Researcher: What is the target, and where does the binder sit?

Modeller: It is an AraC-type DNA-binding protein from Burkholderiaceae, possibly a single domain. The site spans several helices and their connecting loops. Nobody has measured binding here: all structures and outcomes are computed predictions.

Researcher: The target sequence is: MKIDPEEARCRAAAPSGAQQIPWLSCALRMLQSDLAAELSMADVAASVNQSVAHFFRTFRLSVGQTPHQWRLNVRIAAAQSDLRELPLCTAEIAQKYGFSDQAHFTRIFRRIVGQTPGAWRRTH

The starting 67-residue minibinder is: MSEEEREAERIGRRAARRLLRAALKAAASGESDPFQVLQFEENGFRFVVILDLEKKTYQLVIRRLPN

Structure prediction before any mutation:
Amino acid sequence: MKIDPEEARCRAAAPSGAQQIPWLSCALRMLQSDLAAELSMADVAASVNQSVAHFFRTFRLSVGQTPHQWRLNVRIAAAQSDLRELPLCTAEIAQKYGFSDQAHFTRIFRRIVGQTPGAWRRTH
Amino acid sequence: MSEEEREAERIGRRAARRLLRAALKAAASGESDPFQVLQFEENGFRFVVILDLEKKTYQLVIRRLPN
């Protein structure tokens, strides 16, 4: 006799052992806020009462990427929304999200999205 | 990818969708943090679910636990 674990879990409520991770929620909120500004990772670590080394280690173990990479992804996702919804040019969007210049923004955008900002706007 | 890892992905996605729906329902009835992170363990894996209630989406990180 075999019980299909997937069927049993499909009928159950959300996992009862799920626990919130408040320090990580706080860190991610800081990383998502004020995307135009420089943000010191030492300040984020301090806000959650961790050394910088410990913060980078635990963040990567939990999130699967560095805090810098996570913030870049957030900036690019916001830029995608703006490209679709607002009449801003690529240079204005780069400045809005704290990139040093349009060329840098374009390289990062292409690496993460797979297309340049202009190409992406034309097809979305 | 092993069958065990594929099953973990199915478990994680299902759980993440349930957690998102529950959090959105709770947020509709009152003020709540629009950004939440939850963790659980199942079948030798650790699941980290990152909820964004403003965008109504989630991210899922799955790690195999040591032995």

What do E31G, L38Y and F47H do together? Binder L38, on strand 1, packs against target Q20, while E31 and F47 have no steady target contact.

Modeller: Predicted binding is about the same. Y38 still rests on target Q20, and G31 and H47 stay out of contact, so the ring seems to add little.

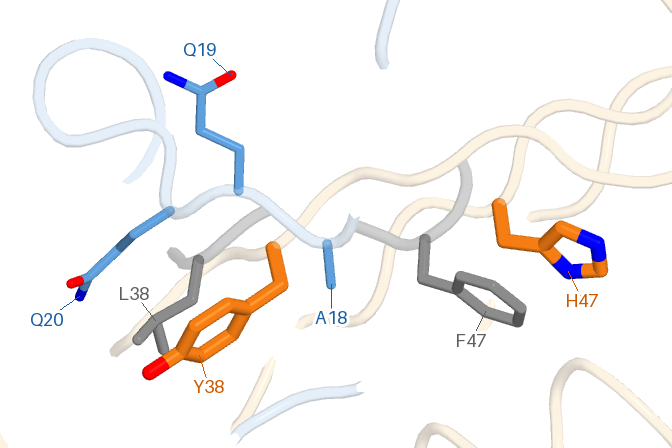
L38Y and F47H with target A18, Q19 and Q20; in close-ups, old side chains are gray, new ones orange and target residues blue. These views use one predicted model apiece and draw its polar contacts as dashes; the text follows the consensus of the predictions, so the two can differ.

Researcher: And E31P alone, in a binder loop off the interface?

Modeller: It is computed to be neutral. P31 doesn't engage the target either.

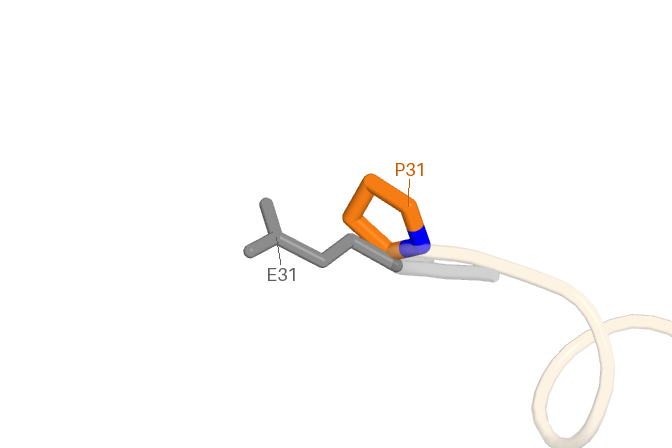
E31P, overlaid, with no target residue nearby.

Researcher: What about Q39W with E42L, on strand 1? Binder Q39 packs on target I21 and forms a backbone hydrogen bond with target Q19. E42 has no lasting contact.

Modeller: This mutant is predicted to bind far more weakly, and has no reliable pose. Tryptophan may crowd the place where the backbones pair, though E42L could contribute.

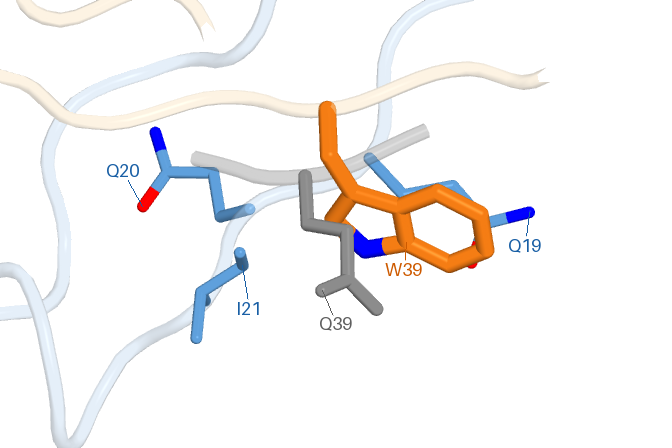
Q39W with target Q19, Q20 and I21.

Researcher: How about I11T with F40V? Binder I11, on the helix, has no steady contact, and F40, on strand 1, lies against target P15 and A18.

Modeller: It is a poorer predicted binder. V40 touches target G17 and A18, the pose shifts, and hydrogen bonds rearrange elsewhere. Valine may be too small to replace the ring against this loop, but I11T clouds the comparison.

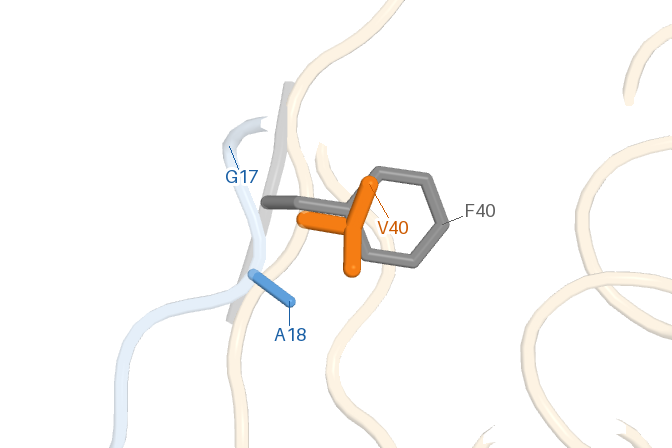
F40V, overlaid, with target G17 and A18.

Researcher: Take R10H, F35L and V37W. Binder R10 is off the interface, and F35 packs on target L28, Q32 and W70. V37 nestles against target I21, L24 and S25, with backbone hydrogen bonds to I21 and S25.

Modeller: The mutant underperforms badly in silico, without a trustworthy pose. Tryptophan probably overfills valine's space, and leucine may cover the hydrophobic patch less well, but their effects can't be separated.

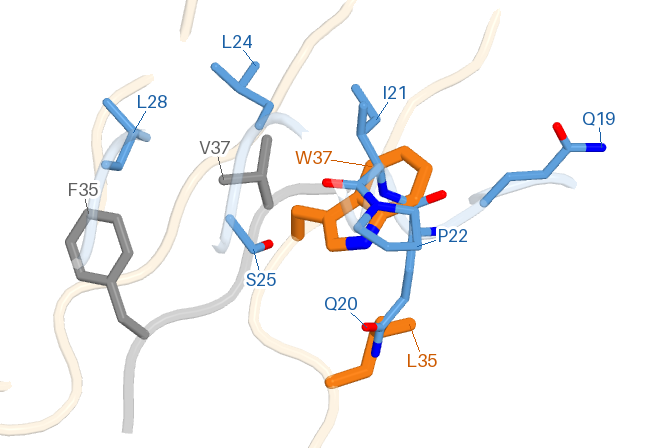
V37W and F35L, overlaid, with target I21, L24, S25 and L28.

Researcher: Does K25E matter? That binder helix lysine has no steady target contact.

Modeller: The charge reversal leaves predicted binding essentially unchanged, and E25 finds no target partner.

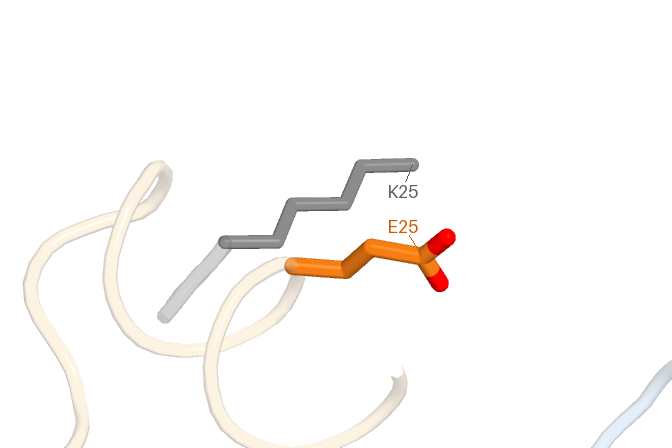
K25E, with no target residue nearby.

Researcher: What of L19F, L38W and V61T? These binder residues touch target A14, Q20 and V63, respectively.

Modeller: It performs much like the start in silico. W38 spreads over target A18, Q19 and Q20, F19 moves to A18, and T61 only grazes S62, V63 and G64. Gains and losses may cancel.

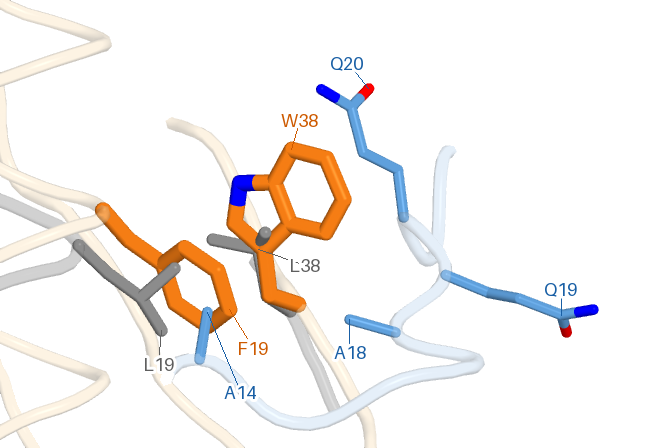
L38W and L19F with target A14, A18, Q19 and Q20.

Researcher: And R10H, A15L and F40Y? Binder R10 has no contact, A15 touches target P15, and F40 touches P15 and A18.

Modeller: The combination is computed to be unfavorable. L15 keeps target P15, Y40 lies along S16, G17 and A18, and binder F35 loses target W70. Extra bulk near the loop may unsettle the fit, though no single change can be blamed.

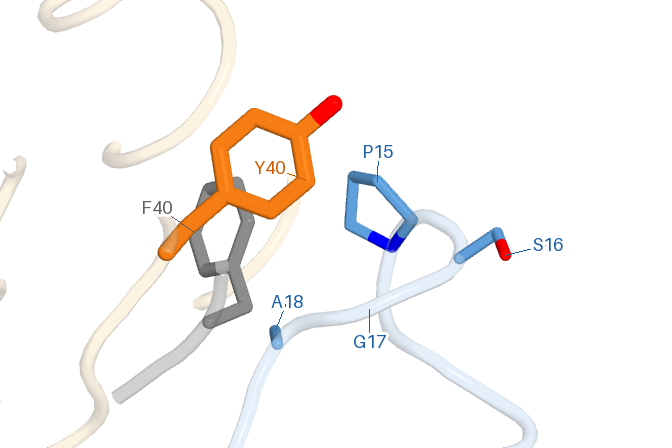
F40Y with target P15, S16, G17 and A18.

Researcher: What does E7I do, at a binder helix position without steady contact?

Modeller: Predicted binding holds level, and I7 gains no contact. Binder F40 slips off target P15, so that contact seems dispensable.

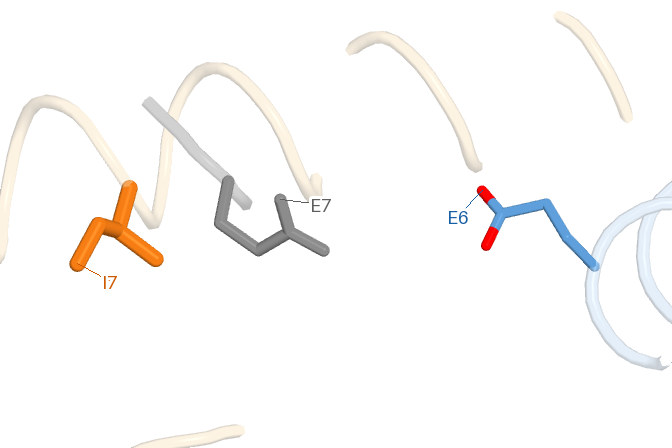
E7I with target E6.

Researcher: And I11M, also off the interface on that helix?

Modeller: It is an equivalent predicted binder. M11 makes no lasting contact, so the start remains the best design so far.

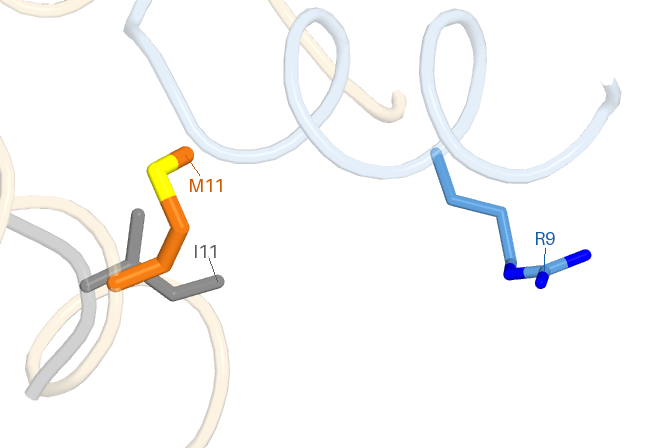
I11M with target R9.

Researcher: Consider E42D, I50Y and V61E. Binder E42 has no contact, I50 on strand 2 packs on target L28, and V61 on strand 3 packs on target V63.

Modeller: They are computed to be strongly unfavorable, and no dependable pose emerges. A bulky ring and a charge may both fit poorly against this hydrophobic surface.

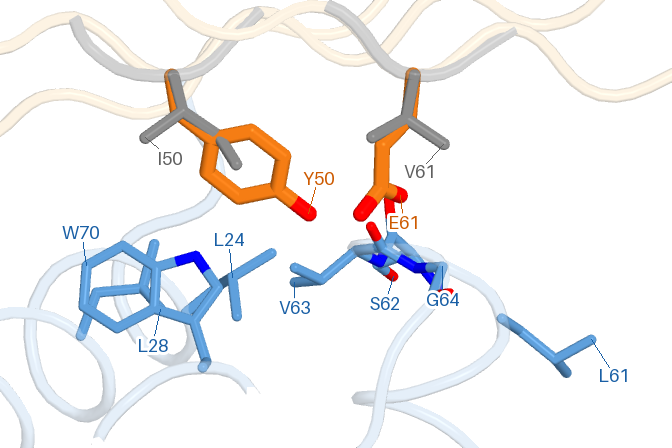
I50Y and V61E, overlaid, with target L28, V63 and W70.

Researcher: How do K25E, D33Q and L38W fare? Binder K25 has no contact, loop residue D33 forms a salt bridge with target R29, and L38 touches target Q20.

Modeller: This mutant is predicted to bind more tightly and becomes the best design so far. Q33 hydrogen-bonds to target R29, W38 covers A18, Q19 and Q20, and E25 stays out of contact. The broad tryptophan ring plausibly helps, but it brought no net gain with other partners, so the credit belongs to the set.

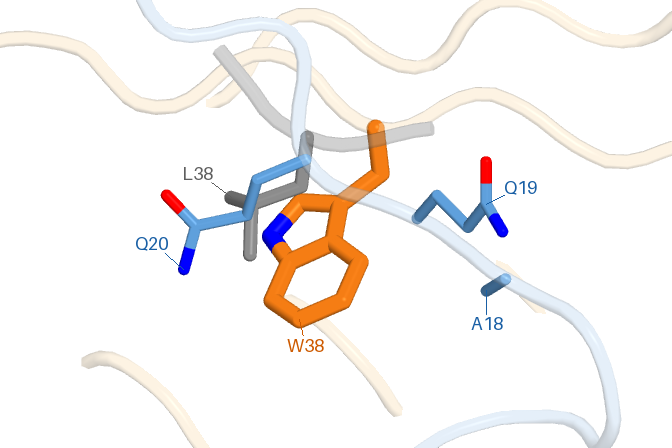
L38W with target A18, Q19 and Q20.

Researcher: What does E31P do on this new background, where binder E31 still has no contact?

Modeller: Here it outperforms the best design so far in silico and is kept. P31 makes no contact and binder I50 leaves target L28, which doesn't explain the gain. Proline may stiffen the loop in a way that only helps alongside the recent changes.

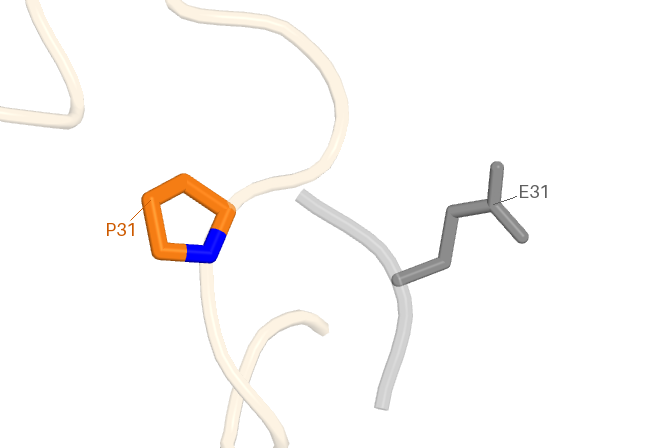
E31P, overlaid, with no target residue nearby.

Researcher: And I50V? Binder I50 now packs on target V63 and W70.

Modeller: It is predicted to bind more weakly. V50 keeps target W70 but loses V63, probably because it is too short to span both.

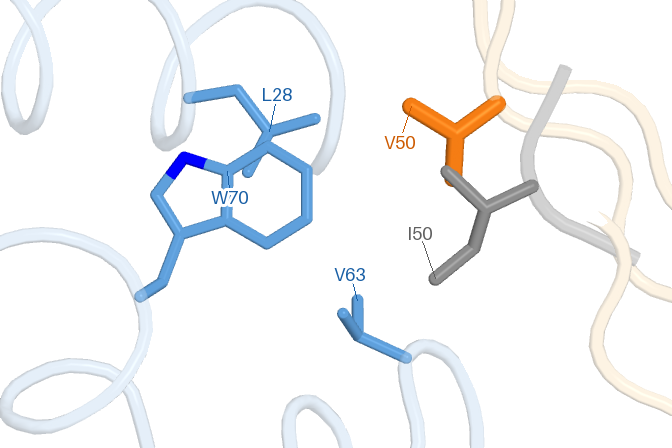
I50V with target L28, V63 and W70.

Researcher: What about E25Y with F40H? Binder E25 has no contact, and F40 rests on target A18.

Modeller: It is a much poorer predicted binder, although Y25 reaches target I3 and R11, and H40 touches G17 and A18. The more polar histidine may suit the loop poorly, or tyrosine may disturb how the binder helix sits.

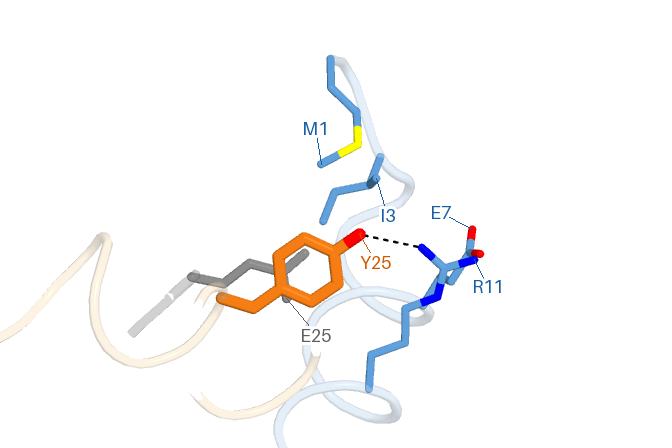
E25Y with target M1, I3, E7 and R11.

Researcher: And F47H with D52E? Neither binder residue, both on strand 2, has a steady target contact.

Modeller: The pair is computed to be favorable and is kept. H47 makes no contact and E52 just brushes target W70. Elsewhere, binder A22 gains packing on target R9, and binder R46 hydrogen-bonds to target S62. The benefit may be indirect, and neither change is isolated.

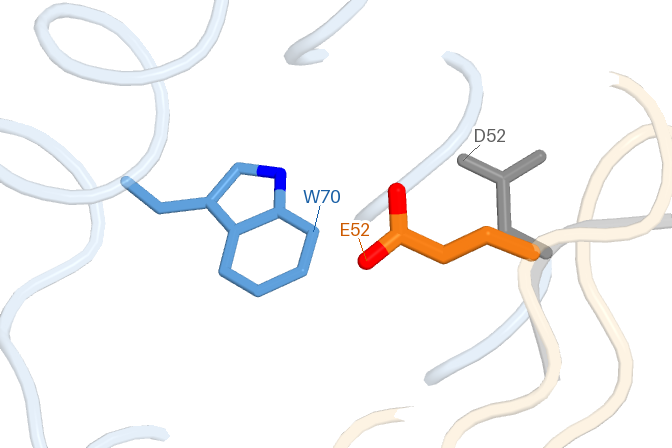
D52E with target W70.

Researcher: Which design is best overall?

Modeller: That one, carrying K25E, E31P, D33Q, L38W, F47H and D52E. It is a far better predicted binder than the start, with a confidently modelled interface.

Its sequence is: MSEEEREAERIGRRAARRLLRAALEAAASGPSQPFQVWQFEENGFRHVVILELEKKTYQLVIRRLPN

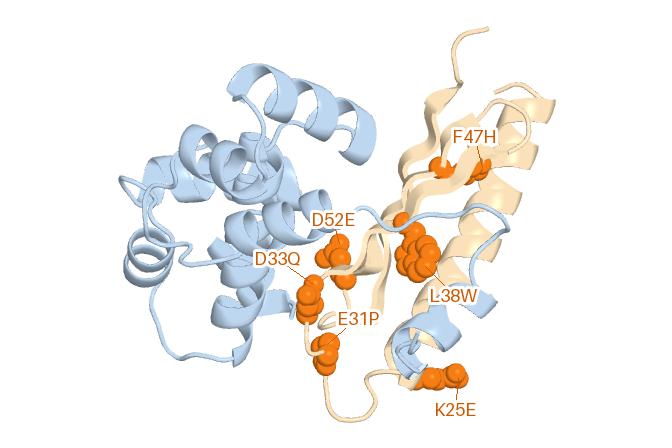
The final complex, with the target pale blue, the binder pale orange and changed side chains as orange spheres.

Researcher: So what does this target want from a binder?

Modeller: The predictions favor a strand whose V37 and Q39 pair with the backbone of target I21 and Q19. Along it, they favor aromatic F35 against target L28 and W70, compact V37 against L24 and S25, broad W38 over A18 to Q20, and F40 beside A18. Behind it, binder I50 and V61 supply hydrophobic packing on target V63, and the binder helix sets small alanines against target E6, R9, C10 and P15. Binder P31 helps only in context.

The clearest change to avoid is shortening binder I50. The predictions also disfavor tryptophan at binder 37 or 39, replacing F40, and tyrosine at 50 with glutamate at 61, though those lessons come from combined changes.